# Side-chain recognition between a minibinder and FliS

FliS is a flagellar secretion chaperone, here from Betaproteobacteria. The binding site lay mostly on its helices and included a short loop. The binder was a 72-residue miniprotein with three helices.

Target sequence: MFARASANAYAQVGVQTGAMSASPHKLIAMLYDGARAAIARAKFHLEGGNVIERGNAISKAIDIIDNGLRAVLDHEVGGEISANLESLYEYMVRRLMLANLRSDAALLAEVDTLLESLASAWAQIDDTAADRQPALQDN

Starting binder sequence: SSRSEKAKQLLKALLEIVQEYLDADDSEDPEERRKRKKQLRKQLREIEENFSGFEDDPQFQKYVKIAKKLLA

A model of the two together, with the target as the first chain:
């Protein structure tokens, strides 16, 4: 549910500008993967009792979500969908802050699950929106 | 051909800057994190300044805008 509506907000931005250029699909995919990797490192540090490294990893995930994914939303193009996705990112940031405060691995897992859903939906849009180029097919 | 290959090289450099930020060491203290971010911003500016002939490429400009916001 969230993943489809959220992916539509990013796909809507890419589609609405696609007549002028390709969307920055690769960079958004890297941001999703980067945030999930930071959360995975936070879980590792939590389990190892490495409080400073856990906090650093959580802060990195928050920065990627807040200053990367949320900050590049285009509300003029995406409208209500972009606003909903921004609210979801703000929720994720609050959950990550709480996870760090409480050393709560379940809150880390919650955010990772949301990011996985968004990343999966984003990848599906690239598959359906990609032009079939002969060079790519020939190899 | 030559322009297409140059564009791929510049985009690759841009994505490598972002990847380096994403892969930062969790054991790094706050001052080292600020220095790394500042160095990555400098590299991004150098890419922009050396990106003659691509300033009006909409795809590249979107990538640069995203990287700038992330590294701000």

On the target, the site comprised a largely nonpolar patch (P24, L27, M30, L31, I64, V72), the adjoining M20–S23 loop, and a polar flank (R41, H45, E53, N56, K60, D63). Every structure and every verdict on binding came from computation, and none from measurement. All changes were made in the binder.

## Candidate 1

The changes were A13→L, A24→I, Q59→E and Y63→F. Y63 had rested on target P24 and L27, A24 and Q59 had only grazed FliS, and A13 had no steady contact. Introduced together, they compromised predicted affinity. The binder shifted, F63 lay on target S23 and L27, and binder Y21 lost its hydrogen bond to target D63. No single cause stood out.

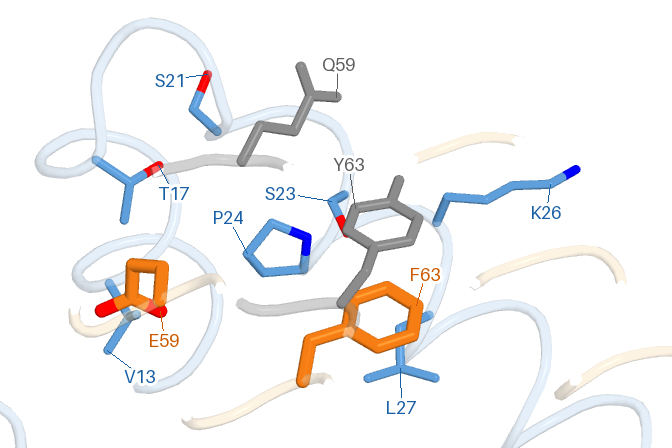
Y63→F and Q59→E near target S23, P24 and L27, with old side chains gray, new ones orange and target residues blue. Throughout, dashed lines are the polar contacts of just the one model drawn; the text follows the consensus of the predictions, so the two can differ.

## Candidate 2

L15→E, D26→S and I66→D were combined. L15 had covered target K26, L27 and M30, and I66 target L27 and V72; D26 had formed a salt bridge with target R41 and a hydrogen bond with H45. Predicted binding went sharply downward, and no reliable placement emerged. Carboxylates are costly to strip of water, so two facing a nonpolar patch were a likely burden.

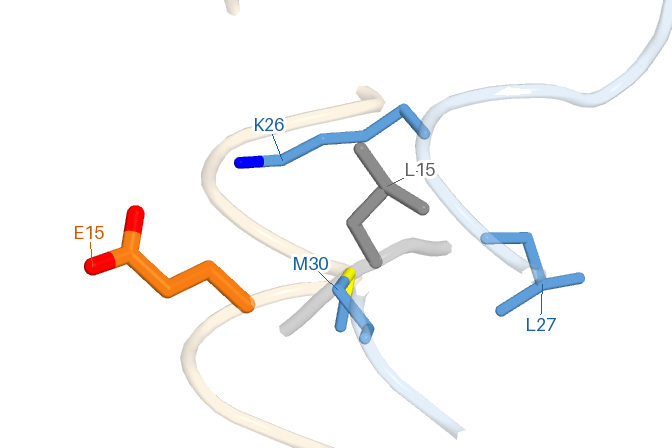
L15→E overlaid on the starting pose, beside target K26, L27 and M30.

## Candidate 3

Q19→Y, R33→I and I66→R replaced residues that had, respectively, leaned on target M30, brushed N56 and covered L27 and V72. The predicted consequence was greatly weakened binding, with no dependable pose. A long, charged arginine probably suited the nonpolar surroundings of position 66 poorly.

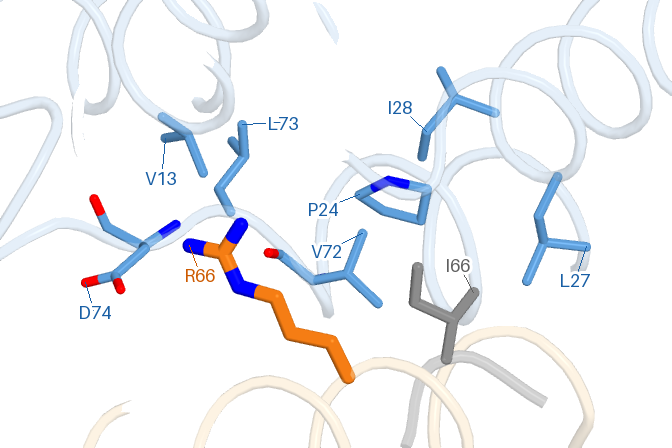
I66→R overlaid on the starting pose, near target L27, I28 and V72.

## Candidate 4

This candidate carried A24→V, K62→R, I66→Y and L70→D. Besides I66's contacts, K62 had lain against target P24, while A24 had skimmed the polar flank and L70 the region around target I64. With these changes, the binder was expected to fall far short of the best design so far, and its position was uncertain. Tyrosine may have been too bulky at 66, and aspartate unwelcome at 70.

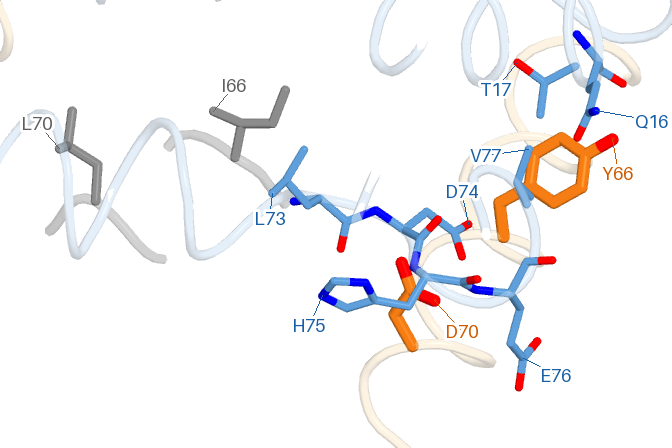
I66→Y and L70→D overlaid on the starting pose, with target L73, D74 and H75.

## Candidate 5

V18→T, D26→K, E28→Q and K37→G came together. V18 had touched target L27 and M30, D26 had paired with target R41, and the other two were peripheral. Predicted binding was far down, and the complex could not be modelled with assurance. Lysine facing R41 may have turned attraction into repulsion, while glycine could have loosened the second helix.

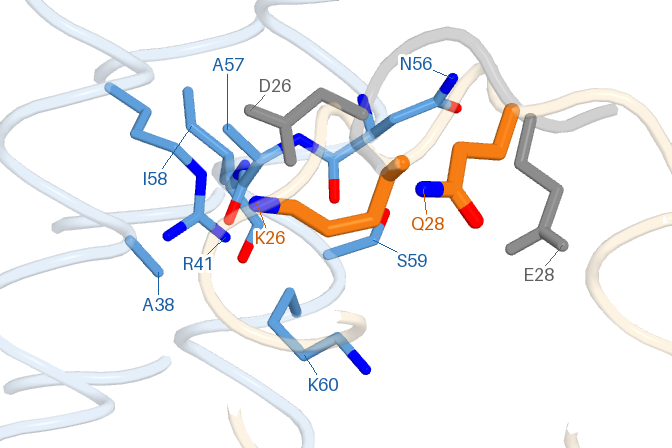
D26→K and E28→Q overlaid on the starting pose, near target R41, N56 and K60.

## Candidate 6

The changes were K8→N, K12→M, L15→A and I66→V. Neither lysine had held a steady contact, whereas L15 and I66 had both sat on target L27. Together they improved predicted affinity, and this became the best design so far. In a shifted pose, A15 kept only target M30, V66 reached L31 as well as L27 and V72, and binder Y63 and K65 gained hydrogen bonds to target backbone. Smaller nonpolar side chains may have let the helices settle closer.

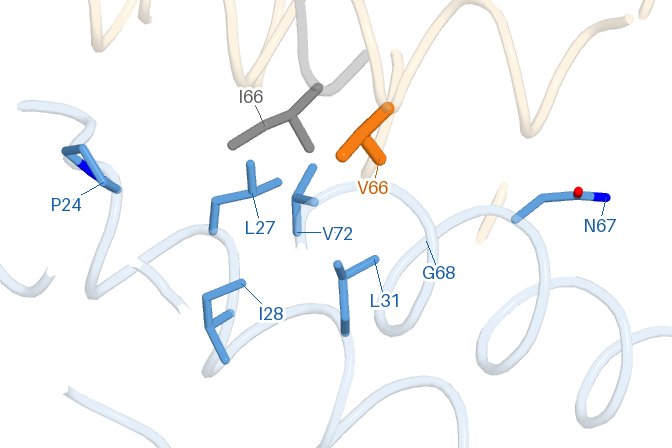
I66→V among target L27, L31 and V72.

## Candidate 7

N8→S accompanied K62→L. N8 had grazed target A22, and K62 had touched P24. Predicted binding moved upward, and both changes were carried forward. S8 made no steady contact, but L62 spanned target P24, L27 and V72. Replacing a charge with a hydrocarbon over this patch was the likelier source of the gain.

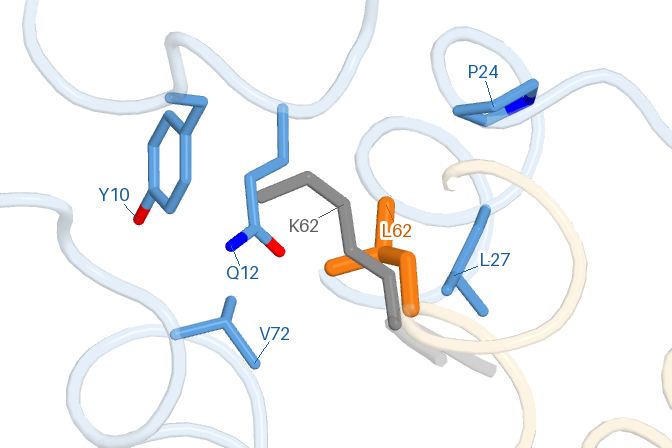
K62→L beside target P24, L27 and V72.

## Candidate 8

L62→Y and Y63→F altered the new leucine and its neighbor, which had lain on target A22, S23 and L27 and hydrogen-bonded to the loop backbone. The modelled consequence was weakened binding. Y62 reached target Q12 and I28 but left V72, F63 lacked the hydrogen bonds, and binder V66 lost target L31. The larger ring at 62 may have disturbed the fit.

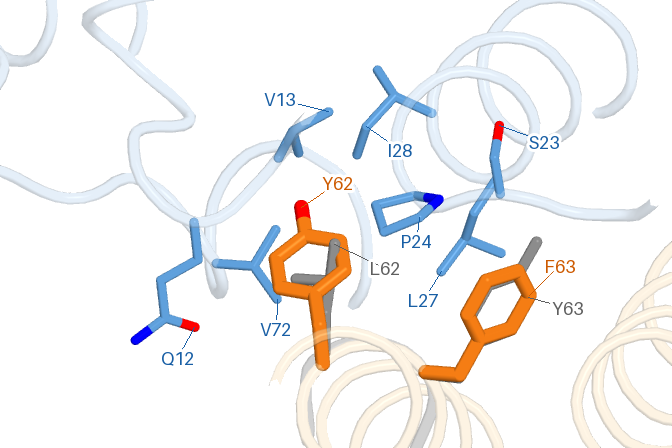
L62→Y and Y63→F near target Q12, P24, L27 and I28.

## Candidate 9

Here Y63→F, at the target loop, came with D29→S and P30→E, at positions without steady contacts. The binder was expected to track the best design so far closely, and did not replace it. F63 gave up the hydrogen bonds but kept the ring contacts and added target P24. The hydroxyl thus seemed dispensable, pointing to Y62 as the previous candidate's problem.

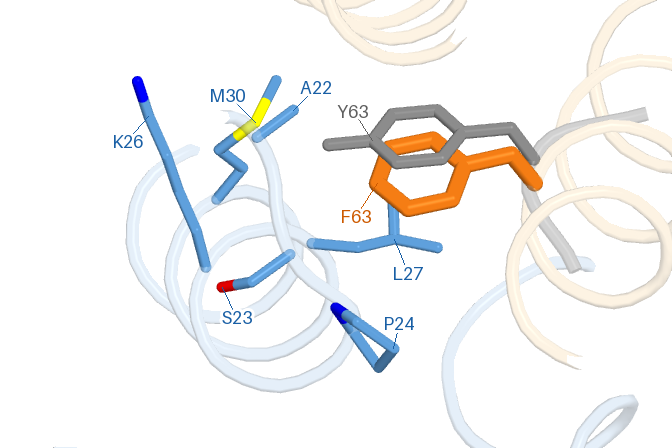
Y63→F against target A22, S23, P24 and L27.

## Candidate 10

Q19→W, Y63→V and K65→M were combined. Q19 had rested on target M30, Y63 on the loop and L27, and K65 only lightly on A71. Predicted binding was sharply down. M65 engaged target A71 and H75, but W19 merely skimmed FliS and V63 retained only A22. Losing the broad ring at 63 probably contributed.

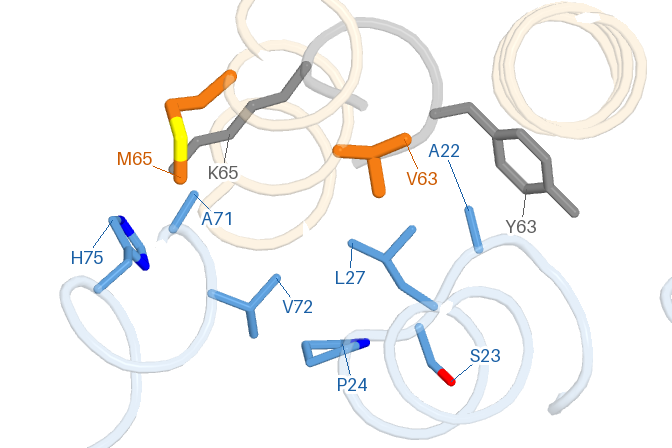
Y63→V and K65→M with target A22, L27, A71 and H75.

## Candidate 11

S8→E and L11→F changed a residue with no steady contact and one that had brushed target A22. Predicted affinity was conserved, and neither change was kept. F11 settled on A22, and binder Q59 hydrogen-bonded to that residue's backbone. Extra contact at this edge apparently added little.

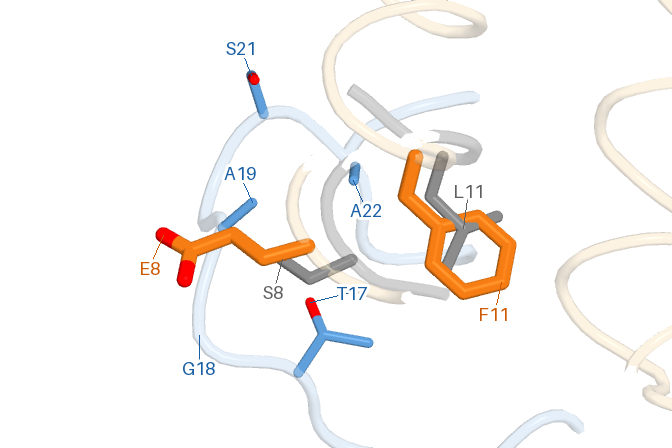
L11→F and S8→E near target S21 and A22.

## Candidate 12

L22→F and L62→E replaced two leucines, the first on target M30 and I64, the second on P24, L27 and V72. Predicted binding went steeply downward. F22 added target L31 and G34, but E62 barely reached its former partners. A charge on the nonpolar patch was the likelier culprit, though crowding by F22 remained possible.

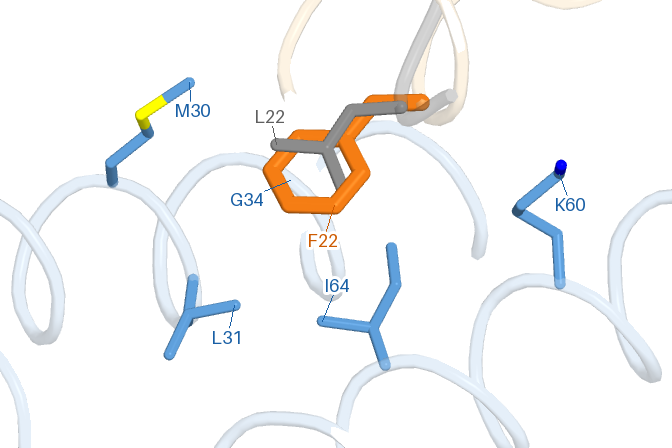
L22→F among target M30, L31, G34 and I64.

## Candidate 13

The changes were M12→L, D26→M, Y63→F and K69→Q. M12 and Y63 had touched the target loop, D26 had bonded to target R41 and H45, and K69 had lain on N67 and A71. The predicted consequence was much weaker binding. L12 broadened its loop contact, Q69 lost target A71, and M26 lay on N56, A57 and K60 without polar bonds. Removing the acid from this polar flank plausibly contributed.

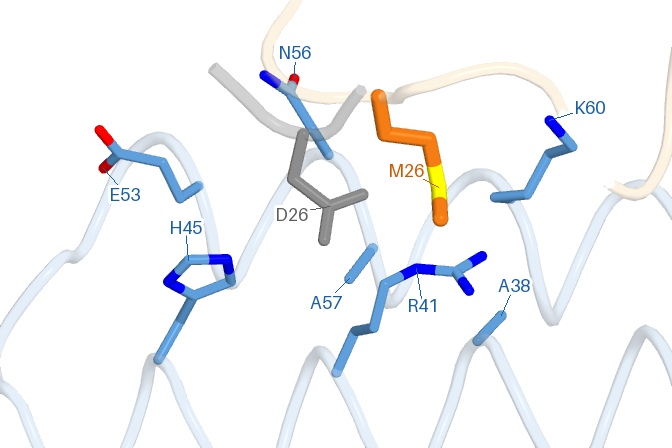
D26→M near target R41, H45, N56 and K60.

## Candidate 14

S8→N, R33→E and Q59→K came together. S8 had no steady partner, R33 had grazed target N56, and Q59 had rested on P24. With all three, the binder was expected to outbind the best design so far, and it took over that role.

K59 stayed on target P24, and E33 came near target K60, perhaps a more favorable pairing of charges. As the pose shifted, binder L22 gained target L31 and G34. Binder D26 released target R41 and H45, which were now held by binder D25 and S27, respectively. The loop's polar grip therefore appeared to matter more than any one pairing.

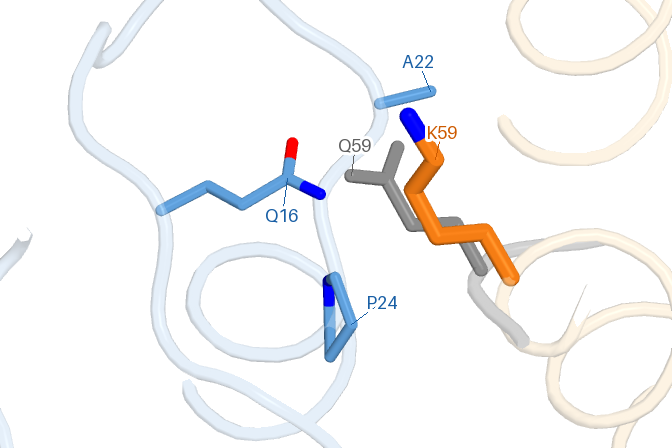
Q59→K near target Q16, A22 and P24.

## Candidate 15

This candidate carried Y21→E, E33→D, L62→I and Y63→R. Y21 had lain on target K60 and hydrogen-bonded to D63, E33 had brushed K60, and L62 and Y63 had shared L27. Predicted binding was far down. In a shifted pose, E21 formed a salt bridge with target K60, but I62 lost P24 and R63 kept only hydrogen bonds to the loop backbone. Polar bonds apparently could not replace the lost packing.

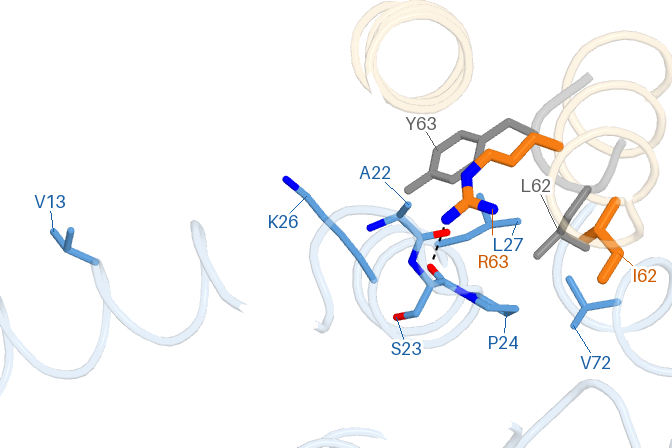
Y63→R and L62→I with target A22, S23, P24 and L27.

## Candidate 16

A15→P, D25→N, E28→D and L62→I were combined. A15 had skimmed target A22 and M30, D25 had paired with R41, E28 had touched E53, and L62 had covered the nonpolar patch. Predicted affinity was severely compromised. N25 and D28 lost steady contact, and I62 only grazed FliS. Proline may also have distorted the first helix, so several causes were plausible.

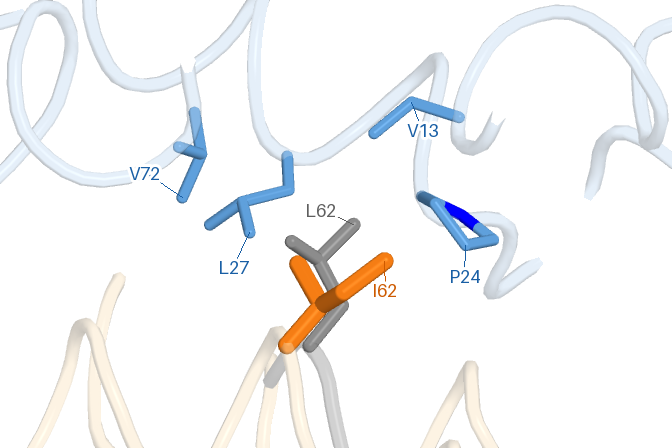
L62→I near target V13, P24, L27 and V72.

## Candidate 17

Q19→Y and L62→F placed rings where the binder had met target M30 and the P24, L27 and V72 cluster. Predicted binding moved downward. Both kept their partners and F62 added target I28, but binder L22 lost target G34 and binder K65 lost its hydrogen bond to A71. The added bulk may have displaced contacts elsewhere.

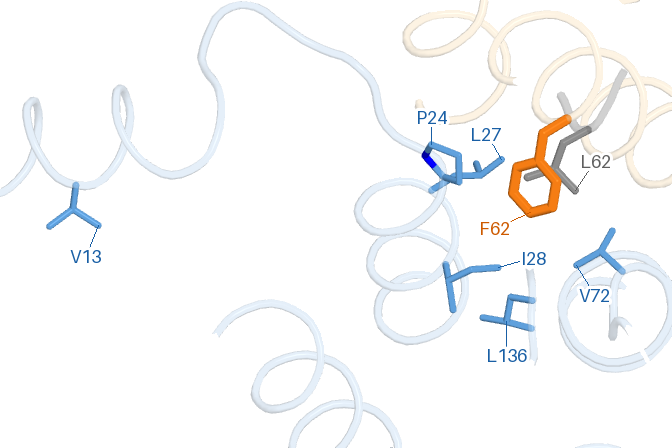
L62→F among target P24, L27, I28 and V72.

## Candidate 18

The changes were L11→D, A15→E, L22→I and A24→L. L11 and A15 had touched FliS lightly, L22 had spanned target M30, L31, G34 and I64, and A24's backbone had bonded to R41 and K60. The modelled consequence was weakened binding. The pose shifted and E15 formed a salt bridge with target K26, but I22 lost G34 and I64, and L24 lost both backbone bonds. These losses probably outweighed the new pairing.

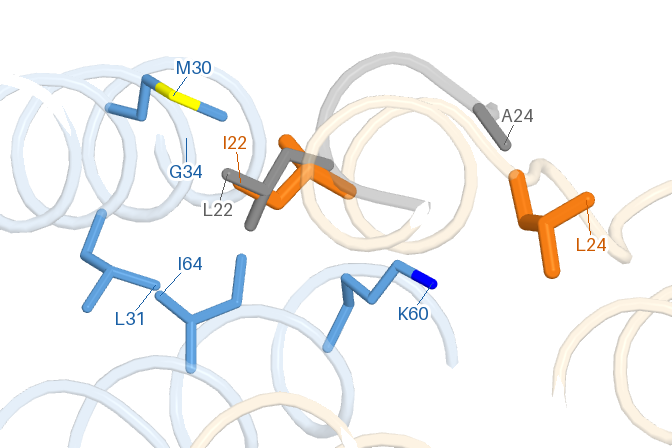
L22→I and A24→L with target M30, L31, K60 and I64.

## Candidate 19

Y21→L, E28→R, P30→S and K59→R replaced residues that had met, in turn, target K60 and D63, E53, N56 (lightly) and P24. With them, the binder was expected to underperform the best design so far. R59 stayed on target P24, but L21 retained only its backbone bond to K60, and the binder shifted. Losing tyrosine's ring and hydroxyl was one plausible cause.

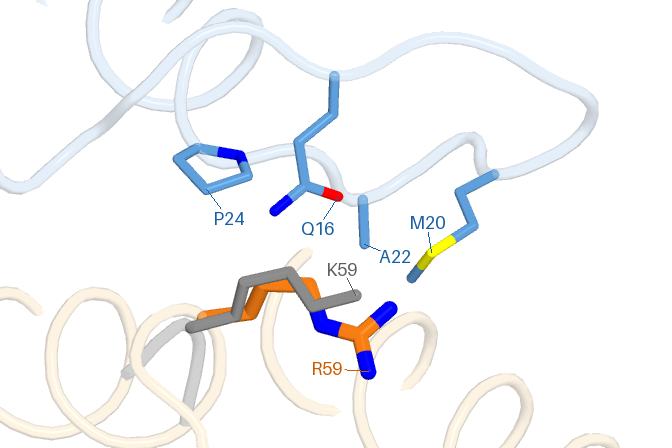
K59→R near target M20, A22 and P24.

## What FliS favored

Candidate 14 was the best overall, with a confidently modelled interface and predicted binding far above that of the start. It carried K8→N, K12→M, L15→A, R33→E, Q59→K, K62→L and I66→V.

Final binder sequence: SSRSEKANQLLMALAEIVQEYLDADDSEDPEEERKRKKQLRKQLREIEENFSGFEDDPKFQLYVKVAKKLLA

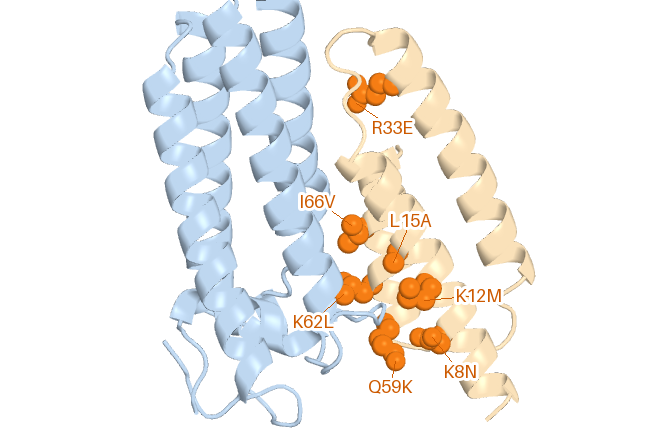
The final complex, with the target pale blue, the binder pale orange and side chains differing from the start as orange spheres.

Because changes always came in groups, preferences at single positions remained inferences. The predictions favored moderately sized aliphatic side chains over the target's nonpolar patch: leucine at binder position 62, valine at 66 and leucine at 22, with a small alanine at 15. At 63 they favored an aromatic ring against the target loop and L27, with the hydroxyl optional. On the polar flank they favored binder Y21 against target K60 and D63, a small residue at 24, and an acidic binder loop able to engage target R41 and H45.

The predictions argued against charges or rings at 62 and 66, isoleucine at 62, large rings at 19, proline within the first helix, and removing the aspartates at 25 and 26. They also disfavored trading close packing for a new salt bridge.